Mutations in a Nanobody Against the Iron-Sulfur Cluster Assembly Enzyme ISCU

The surface covered by the binder is mostly one face of a β-sheet in the iron-sulfur cluster assembly enzyme ISCU, the scaffold protein on which cells build iron-sulfur clusters. The face combines a greasy centre with a scatter of lysines, and a loop with exposed backbone runs along one side. The binder is a nanobody, and both chains are numbered sequentially from the first residue shown. The structures and binding outcomes described here are all predicted by computation; none has been measured.

Target, ISCU: MAAAGAGRLRRAASALLLRAPRLPARELSAPARLCHKKVVDHYENPRNVGSLDKTSKNVGTGLVGAPACGDVMKLQIQVDEKGKIVDARFKTFGCGSANASSSLATEWVKGKTVEEALTIKNTDIAKELCLPPVKLHCSMLAEDAIKAALADYKLKQEPKTGEA

Starting nanobody: EVQLQASGGGLVQPGGSLRLSCAASGIILSLNQTSWYRQAPGKQREVVATIAGQGQTLYQDSVEGRFTISRDMAKNTVYLQMNSLKPEDTAVYFCNAVGEPQRGVNYWGQGTQVTVSS

In silico complex, binder last:
């Protein structure tokens, strides 16, 4: 949990840095404080945890793993008849950053079309959550899970004769 | 040091069954997330089943209902029971255990070949 409430840039730097008496609070970047709160919020209060009926033709499912670290993520999307994602759920076995990335990613895809969801990039997730370099694979795993779920959805729309 | 040893592969006809085993030393599998991956020729390694330290499981859709991941705490071993095998299940199967998830520390066993053909 490392000083979630310290509020100043603490996780990256002050991990290391509680409050330096010689640094006035106004010198701390407001975006860094907001990032820290956002990461902690998604970690402690993940959105969209759960599952959808994978046998439904309008549900796409992706299960992805990261061999370098062993994290595993299952992500599902439900698409309505207009091509709009109306629900998204995930389960993650892994570190808190992977959990937070999935939580954010599932919030972002809701309300988007399939085409719009494909434009979500790991770099946007990583920036929003202020992920340190050592955790960038967590945002990539979330992007990969979205792509896998969308690919599964698209495959289910193809009839046996190749019609979309 | 951590060692994982996967075994139990073989040649089986479609519709048959195999049970893979992943025996561990240096890590307690009942406390650590363990997964089975597979890699078919020319394809990337993919996760097929995982069991969390607390016992929750996840499966790839193509194997759910046919494969069961389980563990035996007394033997420090994780199993993959594979039923109703299909030619598309042909692959080298690998076990993976996560030691320190916050630090990205994980371990791999050697692969065991599963071949499903008539």
């Amino acid at each position: 949990m490392a000083a979630a409430g310290a509020g100043r840039l603490r996780r990256a730097a002050s991990a290391l840095l509680l409050r330096a008496p010689r640094l006035p609070a106004r010198e701390l970047s407001a975006p860094a404080r907001l990032c820290h709160k956002k990461v902690v919020d998604h970690y402690e209060n993940p959105r969209n945890v759960g599952s959808l009926d994978k046998t439904s033709k309008n549900v796409g499912t992706g299960l992805v793993g990261a061999p370098a670290c062993g994290d595993v993520m299952k992500l599902q999307i439900q698409v309505d008849e207009k091509g709009k994602i109306v629900d998204a759920r995930f389960k993650t076995f892994g570190c808190g950053s992977a959990n937070a990335s999935s939580s954010l990613a599932t919030e972002w895809v809701k309300g988007k079309t399939v085409e719009e969801a494909l434009t979500i990039k790991n770099t946007d997730i990583a920036k929003e959550l202020c992920l340190p370099p050592v955790k960038l694979h967590c945002s990539m795993l979330a992007e990969d899970a979205i792509k896998a779920a969308l690919a599964d959805y698209k495959l289910k729309q193809e009839p046996k004769t190749g019609e979309a | 040091e951590v060692q994982l040893q996967a075994s139990g592969g073989g040649l089986v006809q479609p519709g048959g069954s195999l049970r893979l085993s992943c025996a561990a030393s240096g890590i307690i599998l009942s406390l650590n997330q363990t997964s089975w991956y597979r890699q078919a020729p020319g394809k990337q390694r993919e996760v097929v089943a995982t069991i969390a330290g607390q016992g929750q499981t996840l499966y790839q859709d193509s194997v759910e209902g046919r494969f069961t991941i389980s563990r035996d705490m007394a033997k420090n071993t994780v199993y993959l029971q594979m039923n109703s095998l299909k030619p598309e299940d042909t692959a080298v199967y690998f076990c993976n255990a996560v030691g320190e998830p916050q630090r990205g520390v994980n371990y791999w066993g050697q692969g065991t070949q599963v071949t499903v053909s008539s």

On the target, Leu63, Val64, Val72 and Phe93 form the greasy centre, Lys54, Lys74 and Lys91 supply positive charge, and Pro67, Ala68 and Cys69 belong to the loop. In the starting model, the binder's Val47, Thr50 and Leu58 cover the centre, while its Asp61 and Glu64 form salt bridges with the target's lysines. Asn106 and Trp108 of the binder hydrogen-bond through their side chains to the loop's backbone.

1. The first mutant carries p.Ala52Asn in CDR2. Ala52 is a small side chain resting against the target's Phe93. Here p.Ala52Asn raises predicted binding, and the mutant becomes the best design so far. Asn52 also rests against Phe93, so the listed contacts do not explain the gain. Asparagine is larger and more polar than alanine, and one or both properties may suit this spot.

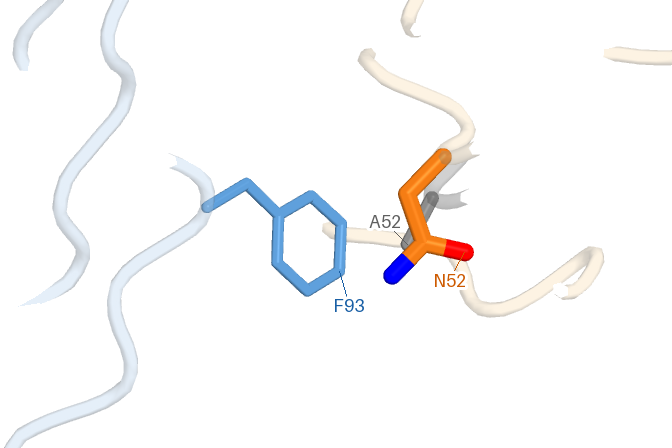
Close-up of p.Ala52Asn, with the old side chain in gray, the new one in orange and the target's Phe93 in blue. In every panel, a dashed line is a polar contact in that particular model; only those that persist from model to model count as bonds in the text.

2. The next mutant joins p.Thr50Phe in CDR2 to p.Pro101Ala in CDR3. Thr50 lies against the target's Val72 and Phe93, whereas Pro101 only grazes Cys95. The model suggests that p.Thr50Phe with p.Pro101Ala leaves affinity for the target much lower than before, so the best design so far is retained. The mutant has no reliable predicted placement, and its new contacts cannot be read. Phenylalanine is far bulkier than threonine and may crowd the centre of the interface, but the pair does not show which mutation does the harm.

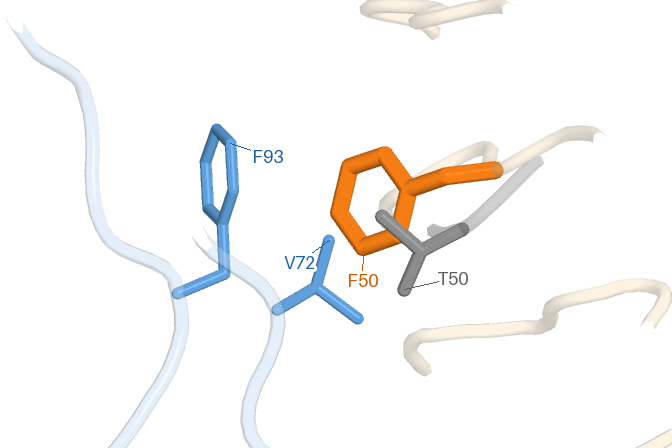
Close-up of p.Thr50Phe, with the target's Val72 and Phe93.

3. This mutant carries p.Tyr59Phe, at the end of CDR2. Tyr59 makes only slight contact with the target's Leu63 and Lys74. The mutation is expected to leave binding as is, and the best design so far does not change. Phe59 touches the same two residues just as lightly. The two side chains differ by a single hydroxyl group, which probably contributes little here.

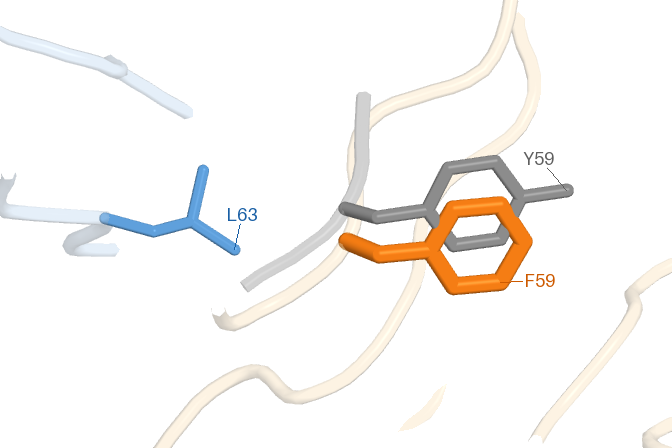
Close-up of p.Tyr59Phe, with the target's Leu63.

4. The next mutation, p.Leu58Ser, falls in CDR2 at the greasy centre. Leu58 packs against the target's Leu63 and Phe93 and along the side chains of Lys74 and Lys91. Here p.Leu58Ser lowers predicted binding sharply, and the mutant is set aside. The model gives no dependable placement for it, so no contacts can be assigned to Ser58. Serine is small and polar, and probably cannot replace the greasy surface that leucine offers.

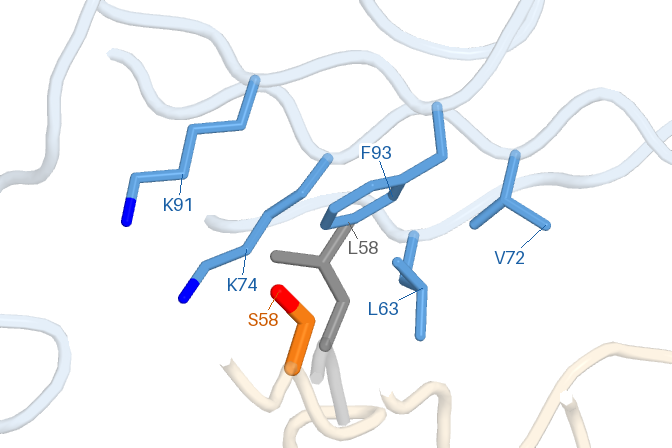
Close-up of p.Leu58Ser, with the target's Leu63, Val72, Lys74, Lys91 and Phe93.

5. In CDR3, the mutation is p.Asn106Leu. The side chain of Asn106 hydrogen-bonds to the backbone of the target's Pro67 and Cys69 and also packs against Cys69. The model suggests that p.Asn106Leu leaves affinity for the target lower than before, and the best design so far stands. Leu106 packs against Ala68, Cys69 and Gly70, but both hydrogen bonds are gone, and the binder's Tyr37 no longer packs on Gly65. Leucine's side chain cannot hydrogen-bond, and the added greasy contact probably does not repay that loss.

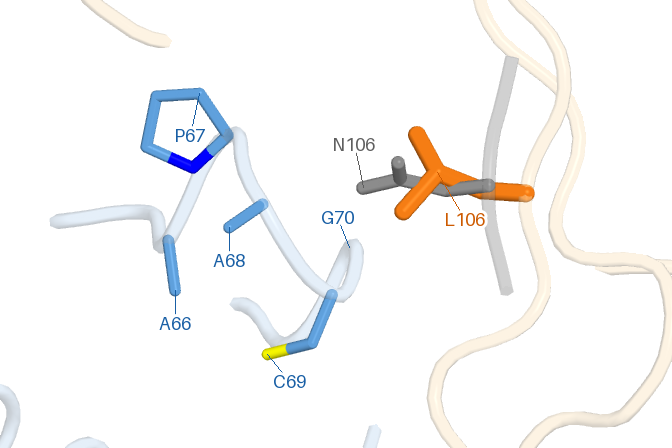
Close-up of p.Asn106Leu, with the target's Ala66, Pro67, Ala68, Cys69 and Gly70.

6. The mutation p.Gln33Trp lies in CDR1. The side chain of Gln33 hydrogen-bonds to the backbone of the target's Gly70 and packs against Phe93. The mutation is expected to weaken binding greatly, and it is not carried forward. No trustworthy placement is predicted, so the contacts of Trp33 remain unknown. Tryptophan is much larger than glutamine, and a likely reason is that the space beside Gly70 and Phe93 does not accommodate it.

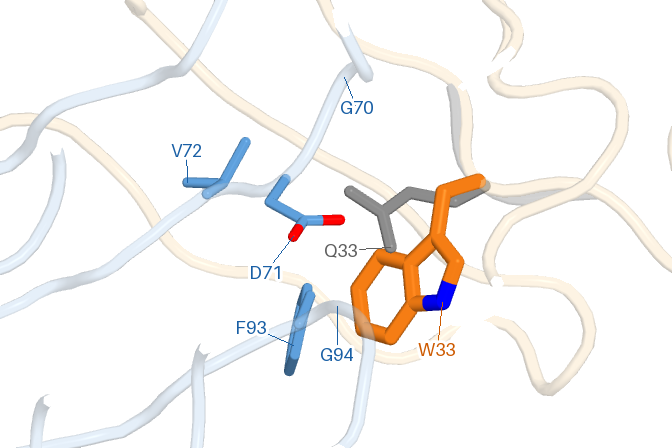
Close-up of p.Gln33Trp, with the mutant laid onto the earlier design's pose and the target's Gly70, Asp71, Val72, Phe93 and Gly94 drawn.

7. The next mutant carries p.Gln56Glu in CDR2. Gln56 packs against the target's Phe93. Here p.Gln56Glu raises predicted binding, and the mutant becomes the best design so far. Glu56 keeps the contact with Phe93. Elsewhere, the binder's Gln60 gains packing on Leu63 and a side-chain hydrogen bond to its backbone, and Asp61 gains a salt bridge with Lys54. The new negative charge probably suits a surface that carries several lysines.

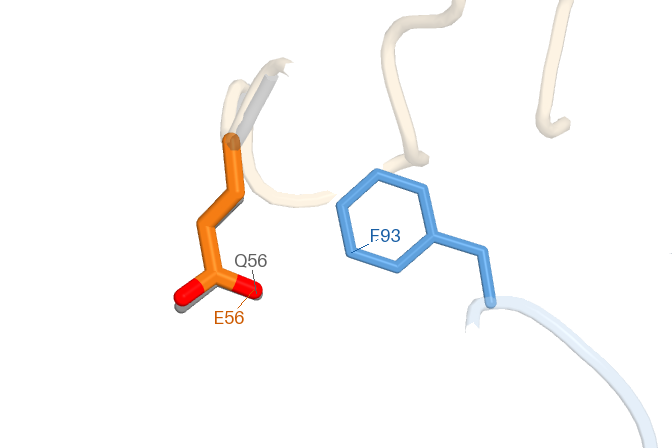
Close-up of p.Gln56Glu, with the target's Phe93.

8. The same position now receives p.Glu56Phe. Glu56 lies against the target's Phe93 and brings a negative charge to the lysine-bearing surface. The model suggests that p.Glu56Phe leaves affinity for the target lower than before, and Glu56 is kept. Phe56 still packs against Phe93, but Gln60 loses its hydrogen bond to the backbone of Leu63. An aromatic ring offers greasy contact without charge, which is probably a poor exchange here.

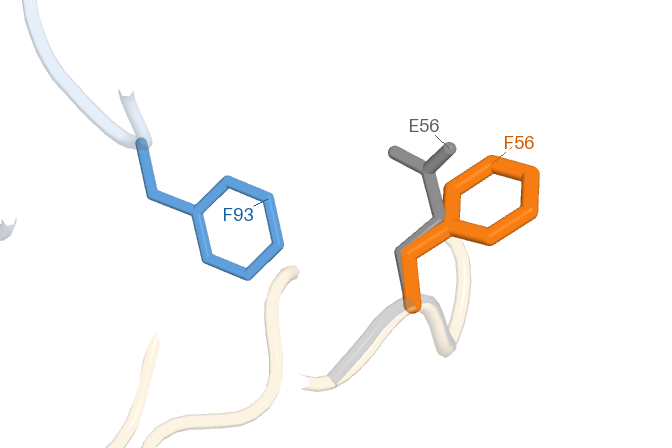
Close-up of p.Glu56Phe, with the old binder laid onto the new pose and the target's Phe93 drawn.

9. This mutant carries p.Arg103Phe in CDR3. Arg103 has no steady contact with the target. The mutation is expected to leave binding as is, and the best design so far is unchanged. Phe103 does no more than brush Lys135. The position seems to lie at the margin of the interface, where a change of side chain has little to act on.

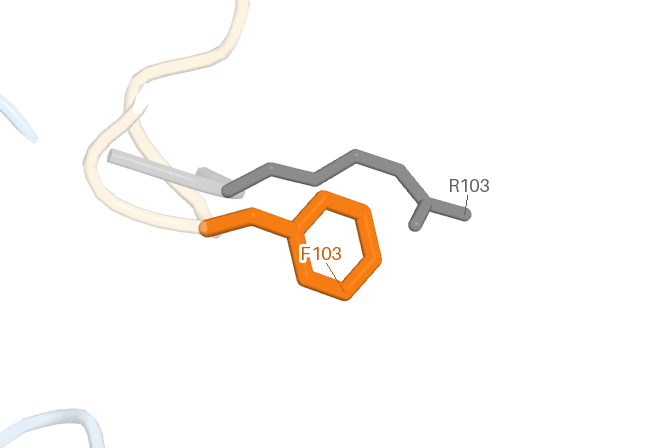
Close-up of p.Arg103Phe, with no target residue near enough to be drawn.

10. The mutation p.Thr57Trp lies in CDR2. Thr57 makes only glancing contact with the target's Phe93. Here p.Thr57Trp keeps predicted binding steady, and the best design so far stays in place. Trp57 touches Phe93 no more firmly than threonine does. The side chain is much larger yet gains no solid contact, which probably explains the lack of effect.

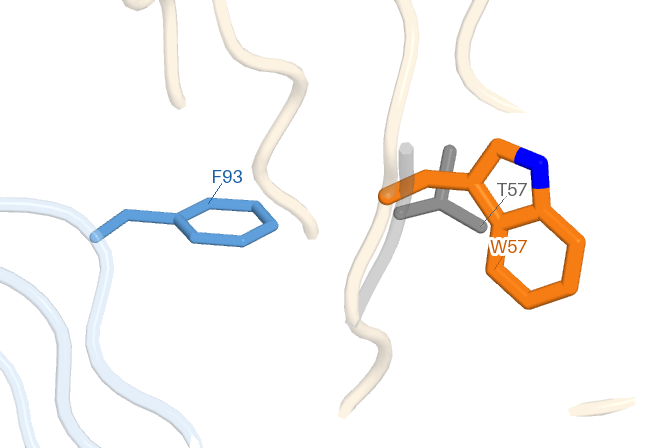
Close-up of p.Thr57Trp, with the target's Phe93.

11. Two mutations come together in this mutant: p.Leu58Met in CDR2 and p.Arg103Phe in CDR3. Leu58 packs against the target's Leu63, Lys74, Lys91 and Phe93, while Arg103 has no steady partner. The model suggests that p.Leu58Met with p.Arg103Phe leaves affinity for the target where it was, and neither mutation is carried forward. Met58 keeps all of leucine's contacts and adds Val72, while Phe103 finds no steady contact. Methionine is also greasy and of similar size, so it probably fills leucine's role.

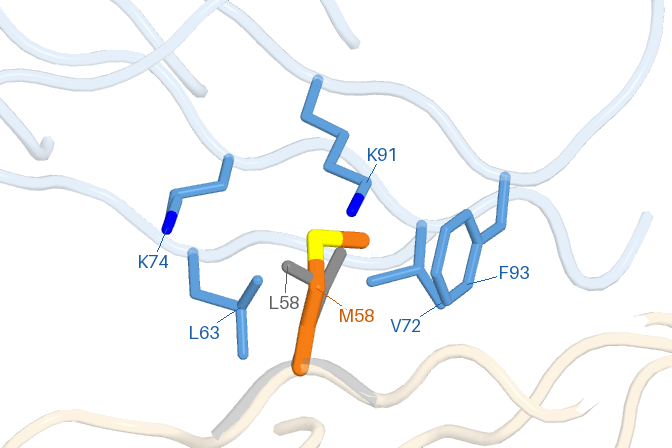
Close-up of p.Leu58Met, with the target's Leu63, Val72, Lys74, Lys91 and Phe93.

12. The next mutant pairs p.Gln33His in CDR1 with p.Leu58Met in CDR2. Gln33 hydrogen-bonds to the backbone of the target's Gly70 and packs against Phe93; Leu58 packs against Leu63, Lys74, Lys91 and Phe93. The pair is expected to improve binding, and the mutant becomes the best design so far. His33 and Met58 each reproduce the contacts of the residue they replace, so the contact list does not account for the gain. Histidine combines an aromatic ring with the ability to hydrogen-bond, which may suit its two neighbours, but p.Gln33His is not tested alone.

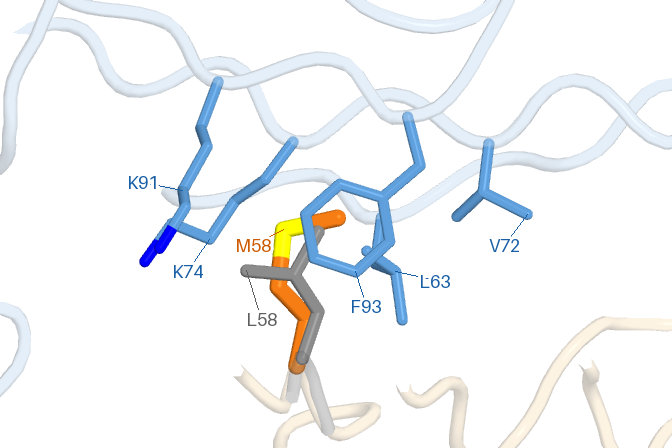
Close-up of p.Leu58Met, with the target's Leu63, Val72, Lys74, Lys91 and Phe93.

13. This mutant combines p.His33Leu in CDR1 with p.Glu56Ser in CDR2. His33 hydrogen-bonds to the backbone of the target's Gly70 and packs against Phe93, and Glu56 now forms a salt bridge with Lys91. Here p.His33Leu with p.Glu56Ser lowers predicted binding sharply, and both original residues are kept. Leu33 retains only the packing on Phe93, and Ser56 packs there too but has no charge to offer Lys91. Met58 also loses Lys74, and Gln60 loses Leu63 altogether. The loss of a hydrogen bond and a salt bridge probably contributes, though the two mutations cannot be separated.

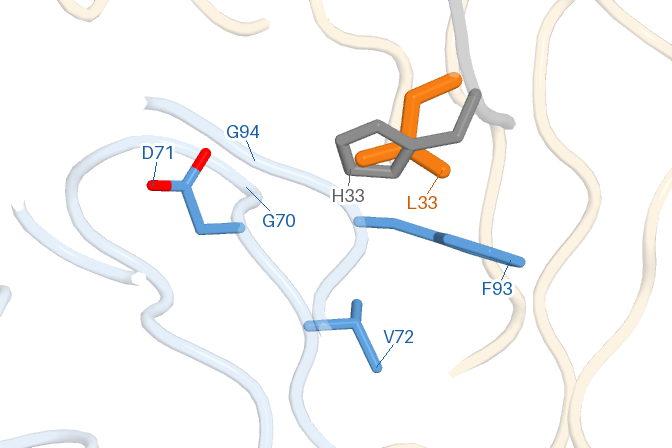
Close-up of p.His33Leu, with the target's Gly70, Asp71, Val72, Phe93 and Gly94.

14. The next pair is p.Thr50Phe in CDR2 and p.Asn96Leu in CDR3. Thr50 packs against the target's Val72 and Phe93, and Asn96 lightly touches Pro67 and Gly70. The model suggests that p.Thr50Phe with p.Asn96Leu leaves affinity for the target far lower than before, and the best design so far is retained. Phe50 reaches the same two residues, Leu96 packs against Pro67, and the binder's Glu64 gains a salt bridge with Lys74. Against this, His33 loses both its hydrogen bond to Gly70 and its packing on Phe93, and Tyr37 leaves Gly65. The extra bulk probably displaces these neighbours, but the share of each mutation is unresolved.

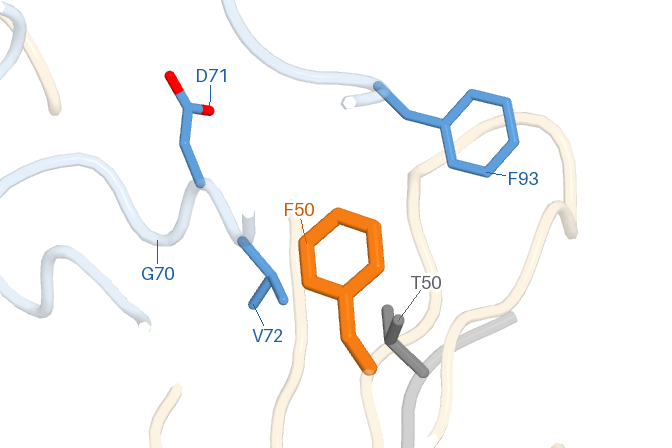
Close-up of p.Thr50Phe, with the target's Gly70, Asp71, Val72 and Phe93.

15. The last mutant carries p.Tyr59Gly in CDR2 and p.Asn96Phe in CDR3. Tyr59 grazes the target's Leu63, and Asn96 grazes Pro67 and Gly70. The pair is expected to weaken binding greatly, and it is not adopted. Gly59 lightly touches Leu63 and Lys74, while Phe96 packs against Pro67 and Gly70. Tyr37 moves from Gly65 to Pro67, Met58 loses Lys74, and the backbone hydrogen bond from Gln102 to Lys135 disappears. The large ring at position 96 may disturb the surrounding contacts, although the loss of the Tyr59 side chain may matter as well.

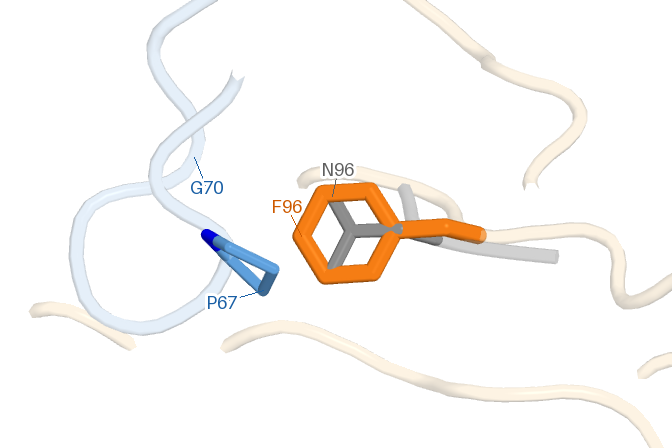
Close-up of p.Asn96Phe, with the target's Pro67 and Gly70.

The best design overall is therefore the mutant from paragraph 12. It differs from the starting nanobody by p.Gln33His, p.Ala52Asn, p.Gln56Glu and p.Leu58Met, and its predicted binding is far better than that of the start.

Final nanobody: EVQLQASGGGLVQPGGSLRLSCAASGIILSLNHTSWYRQAPGKQREVVATINGQGETMYQDSVEGRFTISRDMAKNTVYLQMNSLKPEDTAVYFCNAVGEPQRGVNYWGQGTQVTVSS

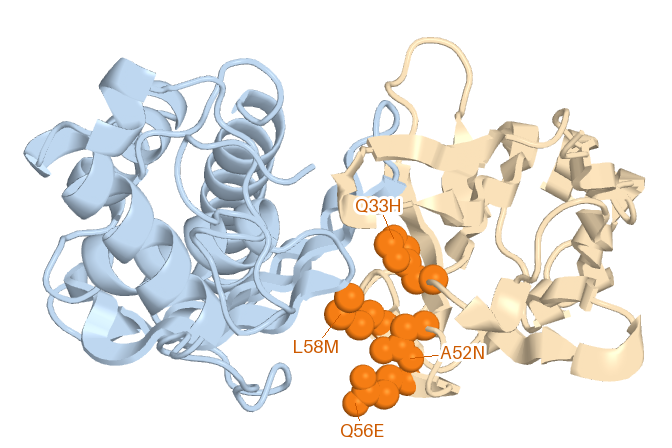
The whole final complex, with the target in pale blue, the binder in pale orange and the side chains that differ from the start as orange spheres.

For this surface of ISCU, the predictions favor a binder with a compact, greasy centre, ringed by well-placed polar and charged groups. Position 58 needs a greasy side chain: leucine and methionine both serve, whereas serine is predicted to be very damaging. Position 50 seems to need something small such as threonine, since both mutants with phenylalanine fare far worse, though each carries a second mutation. At position 33, a side chain that can reach the backbone of Gly70 and also lie against Phe93 appears best. Glutamine does this and histidine may do it better, while tryptophan is strongly disfavored and leucine is doubtful.

Asparagine is preferred to alanine at position 52, for reasons the contacts leave open. Glutamate is preferred at position 56, where its charge can pair with Lys91, and Asp61 and Glu64 likewise answer Lys54. Along the loop, Asn106 is worth keeping for its hydrogen bonding to the backbone, which leucine cannot supply. Large greasy residues at position 96 are best avoided, with the caution that both were tried only in pairs. Positions 57 and 103 lie at the edge, and adding an aromatic residue at either is predicted to gain nothing.